# Shaping a minibinder for a Comamonadaceae RNA-binding protein

Target, an RNA-binding protein from Comamonadaceae (possibly one domain of it): MQALDLQPNMLTMAGVFYPTGYIFAMFPTEADAKSVGQTIERASLSKEPVILLSPQDVLEKVVRTVGSADIPLPSAGTEAATVRQYAALAGQGHWALMVHAPDADETEAVMDVVRTAPFSFAEKYRMLVIEDLA

Starting binder, 92 residues in four helices: GMSAEEILALMRKELKKDIKDFIQELKDNPNMSVKEMREKLRKIFRDKFAKLRKMFEANGLGEEFEEESKGAEEEEFDIVADKLAKEFKKLQ

A model of the two together, with the target as the first chain:
């Protein structure tokens, strides 16, 4: 697994976190996130390495970039609810994974692994909308 | 011409407006069935995806569109629309 290194393809023109083609999932513990991420890598479910985000990474690299910006489309209600959820979970010590899974088959396979662990939420960043995978 | 990011930003803005308008229609029609919600939301997403493709093609970005949309078939947007319809029904 790799640490998050924000690339231009993970940001909008305004610098807002939007990693198109990625699943973003959060877990109550580092151990759950690492176990799921290692299983995804061992099974080669993604063509790219799994990215692991600490709670601090979530707050500084995800929440800060979208905290005051409009998210293109809420996946579970309003944009404010989504941002508050990310911040609240990171503040509680939840860890995150980013997994490149652009195809439906890849998304399904990755989510089969995510569902084997206690996860807090999972979303897929699509070109025009953020899809709730939970 | 427009860049890929400019096209995406415009289409995301238009889709947000379309969903906002749909939410107002729900408020005006509080007994709308989940089937009707699903059908209307599927049309919104399918129409916007079709416009997105046309705009990429018109700006010489057809190959970029195919690479970025890999796995994003219209049926996949139906899945998203169906999930949203269920969520909106819960909020009625």
């Amino acid at each position: 697994m790799q640490a998050l290194d924000l690339q231009p393809n993970m940001l909008t023109m305004a610098g807002v976190f939007y990693p198109t083609g990625y699943i973003f999932a959060m877990f109550p513990t580092e151990a759950d996130a690492k176990s799921v991420g290692q299983t995804i890598e061992r099974a080669s479910l993604s063509k790219e390495p799994v990215i692991l985000l600490s709670p601090q990474d979530v707050l500084e690299k995800v929440v800060r970039t979208v905290g005051s910006a409009d998210i293109p489309l809420p996946s579970a209600g309003t944009e404010a609810a989504t941002v508050r959820q990310y911040a609240a979970l990171a503040g509680q010590g939840h860890w995150a994974l980013m997994v490149h899974a652009p195809d439906a088959d890849e998304t399904e396979a990755v989510m089969d692994v995510v569902r084997t662990a206690p996860f807090s939420f999972a979303e897929k960043y699509r070109m025009l909308v953020i899809e709730d995978l939970a | 011409g427009m860049s890929a990011e400019e096209i995406l930003a415009l289409m995301r803005k238009e889709l947000k407006k379309d969903i906002k308008d749909f939410i107002q229609e729900l408020k005006d029609n509080p007994n709308m069935s989940v089937k009707e919600m699903r059908e209307k939301l599927r049309k919104i997403f399918r129409d916007k995806f079709a416009k997105l493709r046309k705009m990429f093609e018109a700006n010489g970005l057809g190959e970029e569109f195919e690479e970025e949309s890999k796995g994003a078939e219209e049926e996949e947007f139906d899945i998203v629309a169906d999930k949203l319809a269920k969520e909106f029904k819960k909020l009625q």

The site consists largely of loops. Target M127 and L128 offer a hydrophobic patch to the binder's first three helices, while helix 4 meets the charged target residues R126, E131 and D132. Helix 1 also reaches target M13, Y18, L73 and E79. Residues belong to the binder unless marked as the target's.

All structures and effects on binding here come from computed complexes, not from measurements.

## 1. R12->L/L15->Y

What happens when helix 1 trades an arginine for leucine and a leucine for tyrosine?

Result: The mutant ranks far worse than the start and cannot be placed reliably on the target. R12 lies against target Y18 and L128 and hydrogen-bonds to the target M127 backbone, a bond the leucine side chain cannot make. Tyrosine may also crowd target L128, where L15 rests.

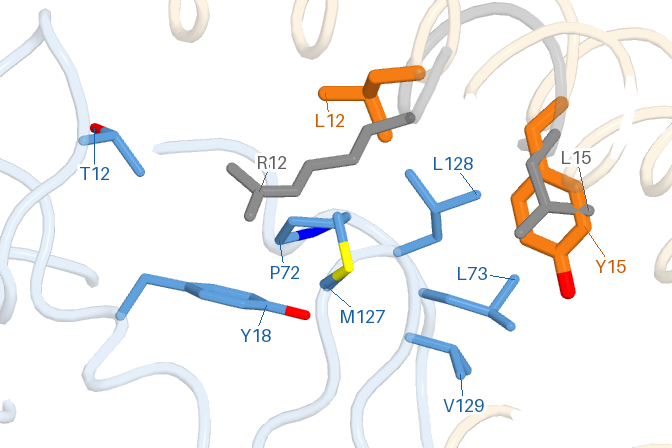
R12->L/L15->Y overlaid on the earlier pose near target Y18, M127 and L128, with old side chains gray, new ones orange and target residues blue. The close-ups each come from a single predicted structure, whose polar contacts are dashed; a bond that most other predictions lack is treated as absent in the text.

## 2. K70->E/G71->Y

How does the loop before helix 4 take a charge reversal and an aromatic ring?

Result: The predicted effect is negative. Position 70 lets go of target D103, and Y71 packs against and hydrogen-bonds to target R126. The binder shifts, gaining contacts with target M13 and M127 but pulling M11, R12 and L15 off target L128, which probably outweighs the gains.

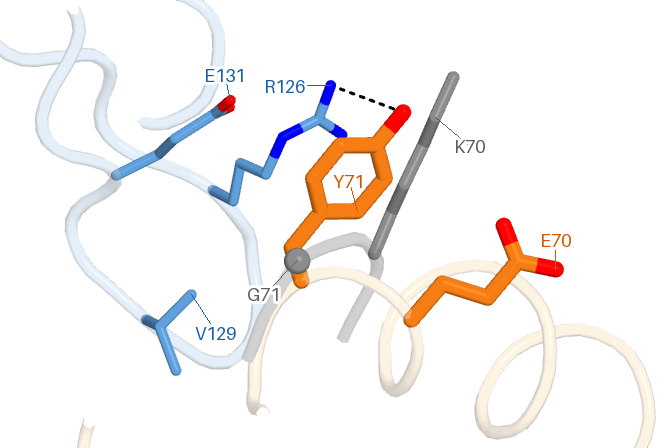
K70->E/G71->Y near target R126, V129 and E131, with the old binder overlaid on the new pose.

## 3. E5->L/L8->M/I19->A

What follows from adding nonpolar surface early in helix 1 and trimming it farther along?

Result: Binding is predicted to be much worse, with no dependable arrangement of the complex. E5, L8 and I19 originally touch target M13, M127 and L73, respectively. Alanine may be too short to reach target L73, though any of the mutations could be responsible.

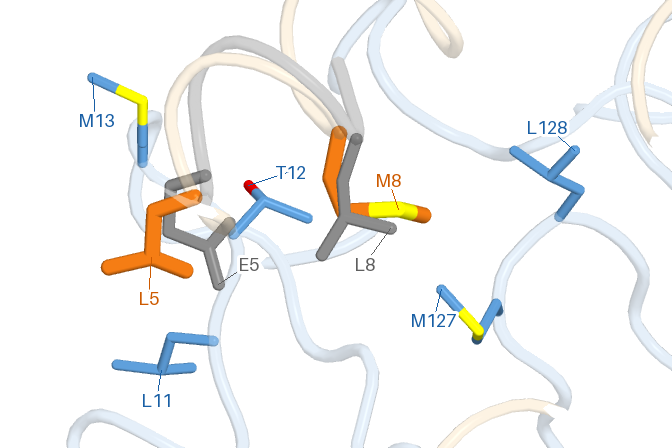
E5->L/L8->M beside target M13, M127 and L128.

## 4. S69->E/K83->F

How does an acid in helix 3 fare alongside phenylalanine in helix 4?

Result: This mutant ranks worse, and its placement is uncertain. Phenylalanine cannot reproduce K83's salt bridge to target E131, and K83's hydrogen bond to the target D132 backbone is probably lost too. Glutamate puts a charge where S69 grazes the nonpolar target M127.

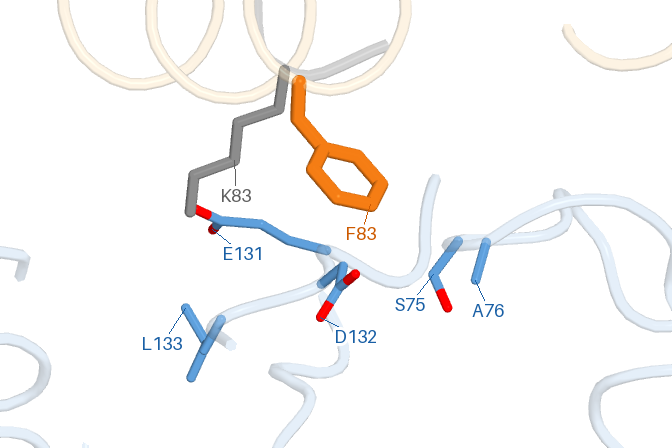
K83->F overlaid on the earlier pose near target E131 and D132.

## 5. L8->V/M11->F/R12->W/S69->H

What do three ring-bearing side chains and a valine do around the hydrophobic patch?

Result: The change is computed to be strongly unfavorable, leaving no trustworthy binding mode. L8 meets target M127, S69 brushes it, and M11 and R12 meet target L128. The rings may fit poorly here, and tryptophan is unlikely to preserve arginine's bond to the target backbone.

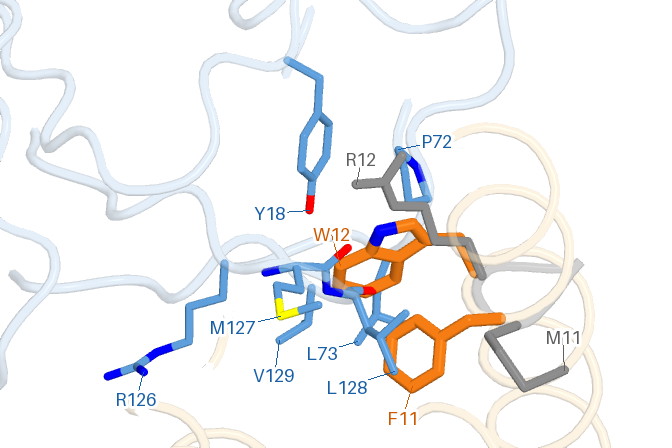
M11->F/R12->W overlaid on the earlier pose near target Y18, M127 and L128.

## 6. I19->V/K70->N/I79->V/K83->R

Where does a set of mostly conservative mutations land?

Result: It comes out behind in the prediction, so the start remains the current lead. The valines keep their predecessors' contacts, and position 70 moves from target D103 to target P102. R83 rests against target D132 without lysine's salt bridge or backbone bond, and K16 loses its pairing with target E79. These polar losses plausibly outweigh E5's new contacts with target T12 and M13.

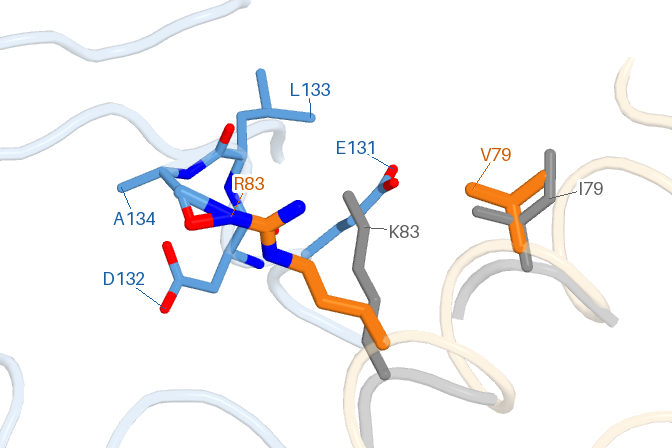
I79->V/K83->R beside target E131 and D132.

## 7. I23->K/E87->K

What comes of placing lysines at two positions that lack a stable target contact?

Result: The mutant is predicted to bind better and becomes the current lead. K87 forms a salt bridge with target D132, which glutamate would tend to repel. K23 only skims target S75 to G77, while L91 gains contact with target A76. Charge pairing is the likeliest explanation, although neither mutation is tested alone.

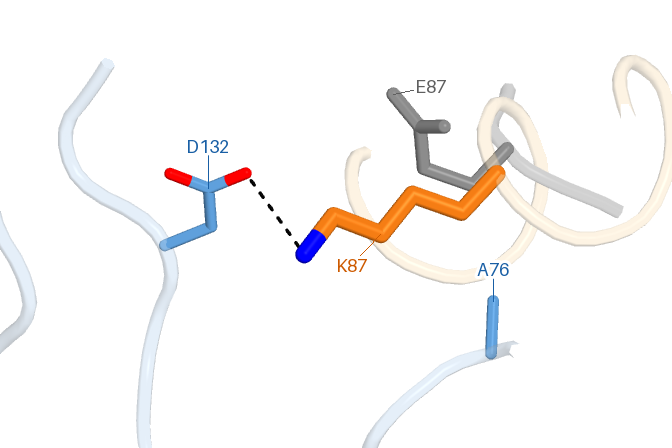
E87->K with target A76 and D132.

## 8. K16->H/E76->D/F77->Y/F88->L

How does histidine in helix 1 combine with three mutations in helix 4?

Result: The predicted effect is positive, and all four mutations pass into the current lead. K16, by now paired with target D70, gives way to a histidine that nestles against target P72, L73 and P74 and hydrogen-bonds to the target L73 backbone. Where F77 has no lasting contact, Y77 touches target L128 and V129 and bonds to the target L128 backbone.

Meanwhile, position 76 gives up its salt bridge to target R126, and position 88 its packing against target A76. Rings that can both pack and bond to a loop's backbone may be worth more than the lost contacts, but the credit cannot be divided.

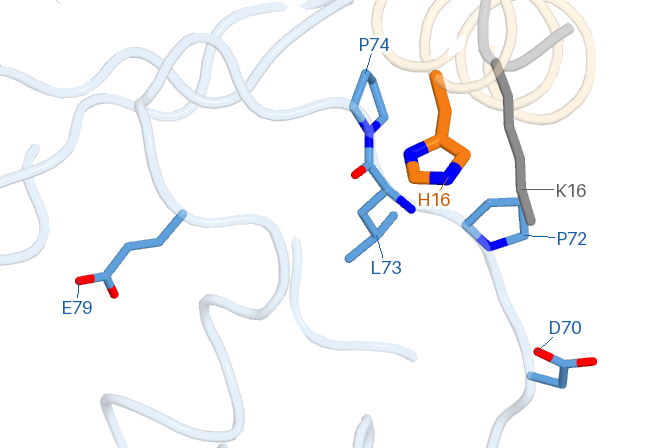
K16->H beside target D70, P72, L73 and P74.

## 9. L15->I/K48->F

What is the effect of reshaping two neighbors of target L128?

Result: The mutant ranks far worse, with no convincing docked position. In the current lead, L15 fits among target P74, L128 and V129, and K48 lies along target L128. Isoleucine's branch near the backbone or phenylalanine's rigid ring may spoil that fit.

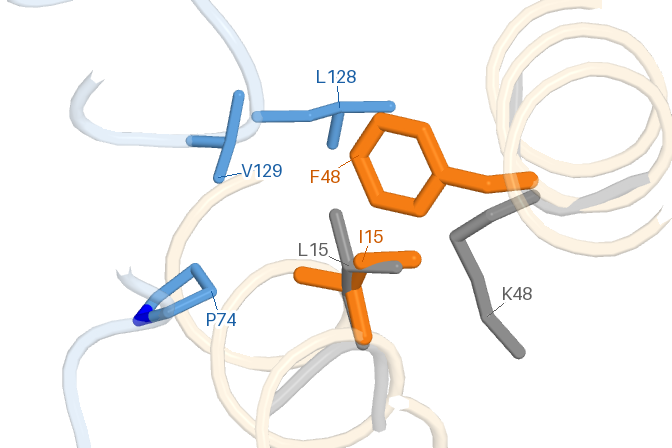
L15->I/K48->F overlaid on the earlier pose near target P74, L128 and V129.

## 10. L52->F/Y77->W

How does the interface respond to larger side chains at positions 52 and 77?

Result: Predicted binding is much worse, and the complex is poorly defined. L52 and Y77 both adjoin target L128, so extra bulk may crowd it. Tryptophan also lacks the hydroxyl that presumably makes Y77's bond to the target backbone.

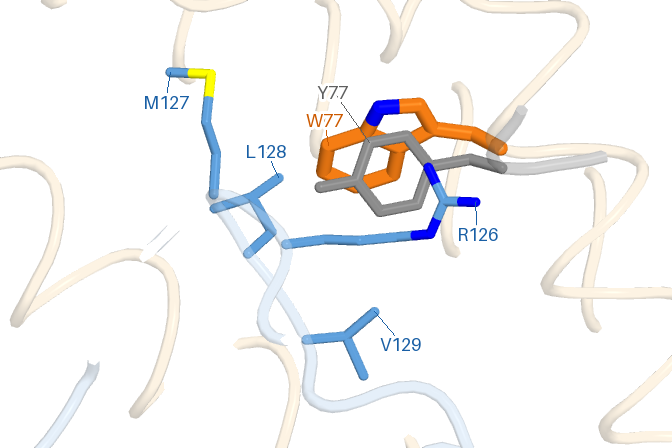
Y77->W overlaid on the earlier pose near target R126, L128 and V129.

## 11. H16->K/K70->D/Y77->F/K87->E

What if three positions revert to their starting residues while loop position 70 turns acidic?

Result: The mutant falls far behind in the prediction and finds no reliable pose. K70 has no stable target contact to lose. The reversions are likelier causes, since they remove H16's grip on target P72 to P74, Y77's hydroxyl and K87's salt bridge to target D132.

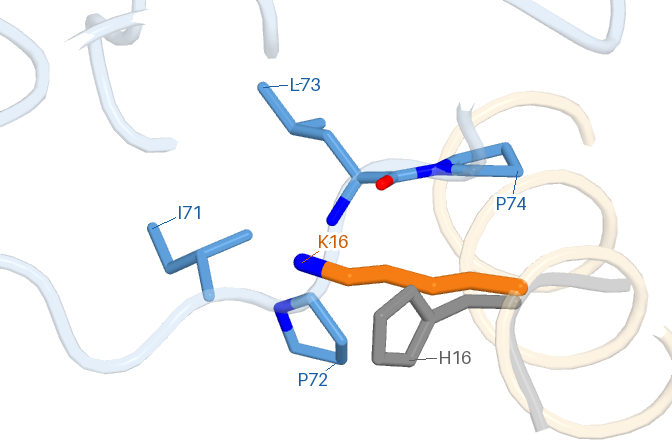
H16->K overlaid on the earlier pose near target P72, L73 and P74.

## 12. L15->M/F49->M/L52->A

What do two methionines and an alanine do around target L128?

Result: The combination is computed to be favorable and becomes the current lead. M15 keeps target P74 and L128 but leaves target V129. M49 reaches target M127 as well as L128, while A52 nearly withdraws from target L128. M11 regains that leucine as Y77 stops packing against it. Flexible methionines, perhaps using room freed by alanine, may mold to the patch better.

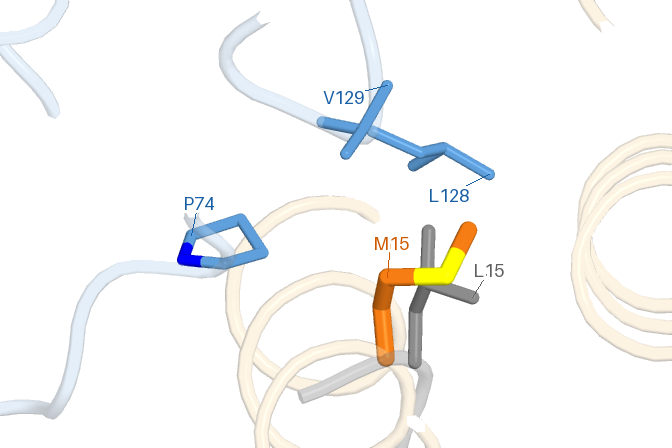
L15->M beside target P74, L128 and V129.

## 13. L8->E/E68->N

Near target M127, what happens when position 8 gains a charge and position 68 loses one?

Result: The mutant ranks worse. Both positions still touch target M127, so their contacts alone do not explain it. Glutamate may suit that nonpolar neighbor less well than leucine does. Elsewhere, F45 and Y77 lose target V129, and H16 stops packing against target L73.

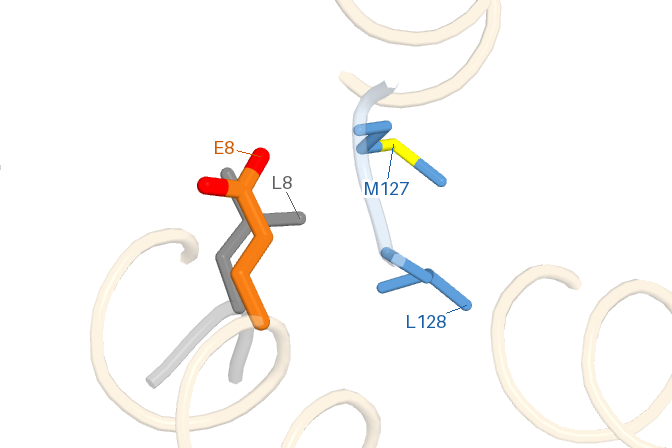
L8->E beside target M127 and L128.

## 14. H16->E/E68->F/K83->F

How does glutamate at position 16 fare with two new phenylalanines?

Result: The predicted effect is strongly negative, and no clear pose emerges. Glutamate has neither histidine's ring to lay against target P72 to P74 nor its side-chain hydrogen-bond donor. F83 cannot pair with target E131 as lysine does. The effect of replacing E68 beside target M127 cannot be separated from these.

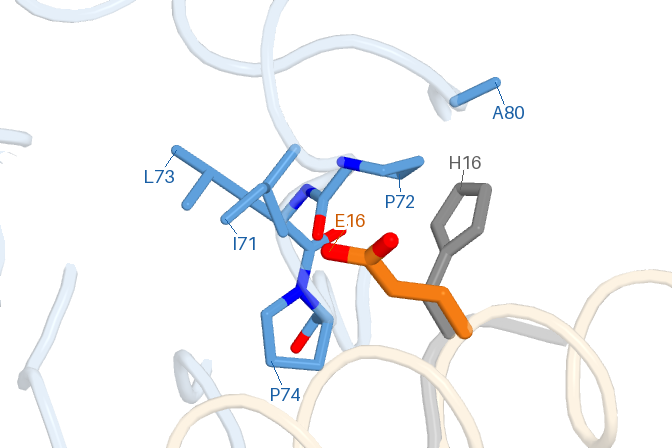
H16->E overlaid on the earlier pose near target P72, L73 and P74.

## 15. E5->Y/R12->G

What follows when position 5 gains a ring and position 12 loses its side chain?

Result: The mutant is predicted to bind far worse. Y5 keeps target M13 and adds a bond to the target P8 backbone. Glycine, however, forfeits R12's packing against target Y18, P74 and L128 and its hydrogen bonds to target T20 and M127. M15 and H16 also lose packing, suggesting that arginine steadies this stretch of helix 1 on the target.

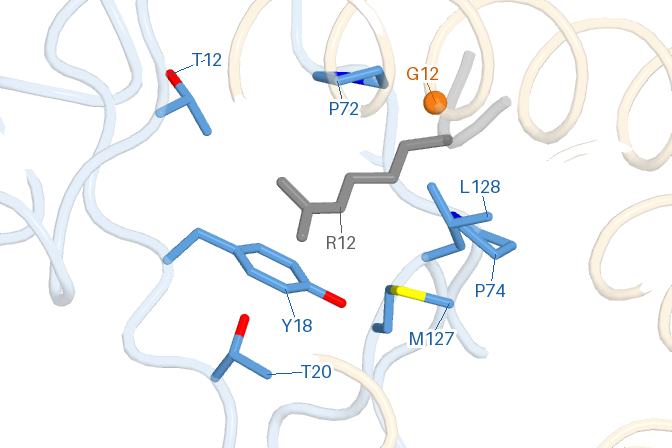
R12->G among target Y18, T20, P74, M127 and L128.

## 16. S3->V/S69->I/K87->Y

What is the effect of making three scattered positions more hydrophobic?

Result: It is computed to be highly unfavorable, and the binder's position is left in doubt. Tyrosine cannot keep K87's salt bridge to target D132 and may lose its bond to the target A134 backbone. S3 only grazes target M13, but S69 sits against target M127, where isoleucine could be too bulky.

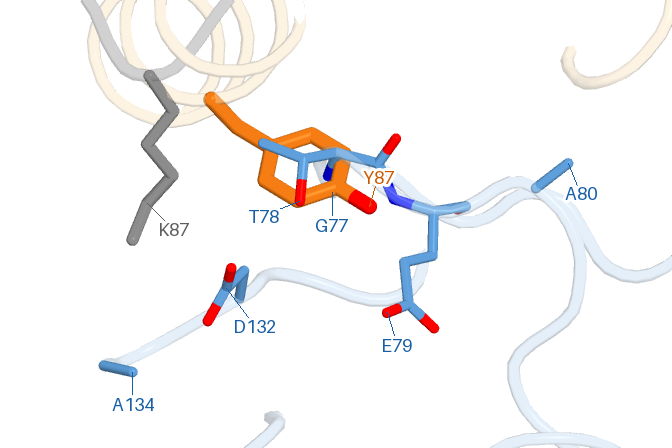
K87->Y overlaid on the earlier pose near target T78, D132 and A134.

## 17. K23->N/S69->Q/D76->Q/K83->H

How do three amides and a histidine compare with the current lead?

Result: They come out far behind in the prediction. Q76 gains packing against target A104 and a hydrogen bond to target R126. However, position 23 loses its bond to the target G77 backbone, Q69 scarcely meets target M127, and H83 lacks the salt bridge to target E131. The lysines' reach and charge may matter more than the new contacts.

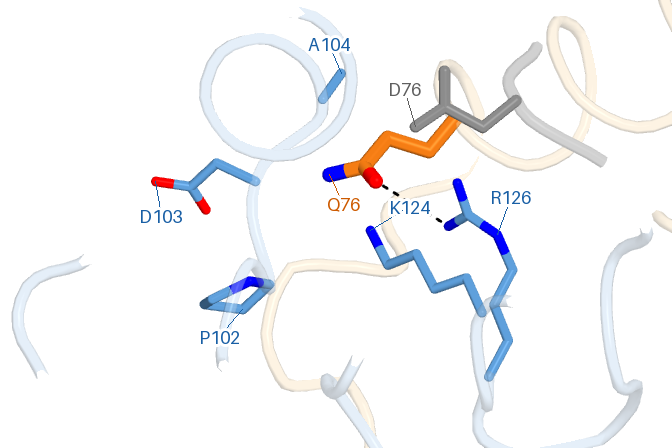
D76->Q beside target A104 and R126.

## The final design and what the predictions favor

The best design is mutant 12, which also carries the mutations of mutants 7 and 8. It ranks far better than the start, and its interface is predicted with confidence.

Final sequence: GMSAEEILALMRKEMHKDIKDFKQELKDNPNMSVKEMREKLRKIFRDKMAKARKMFEANGLGEEFEEESKGAEEEDYDIVADKLAKKLKKLQ

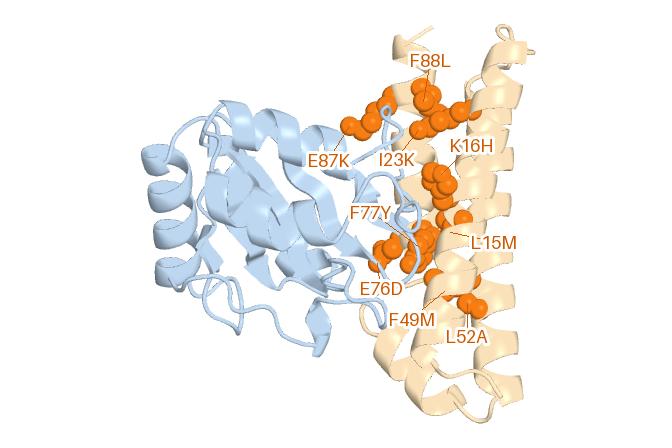
The final complex, with the target pale blue, the binder pale orange and side chains that differ from the start as orange spheres.

The predictions favor a pliable, largely nonpolar cradle for target M127 and L128, built from L8, M11, M15, M49 and F65 and edged by K48, E68 and S69. Beside it, they favor side chains that both pack and hydrogen-bond: R12 at target Y18, T20 and M127, and H16 at target P72 to P74. Y77 and F45 cover target V129. Farther out, lysines at positions 83 and 87 pair with target E131 and D132, and K23 reaches the target G77 backbone.

The predictions disfavor added aromatic bulk around target L128, replacement of R12 or H16, and loss of the lysines at 83 and 87; even arginine at 83 misses the salt bridge. Because every mutant combines mutations, these preferences are inferences. Together they favor flexible packing at the center, hydrogen bonds to the target's loop backbone, and positive charge facing its acidic edge.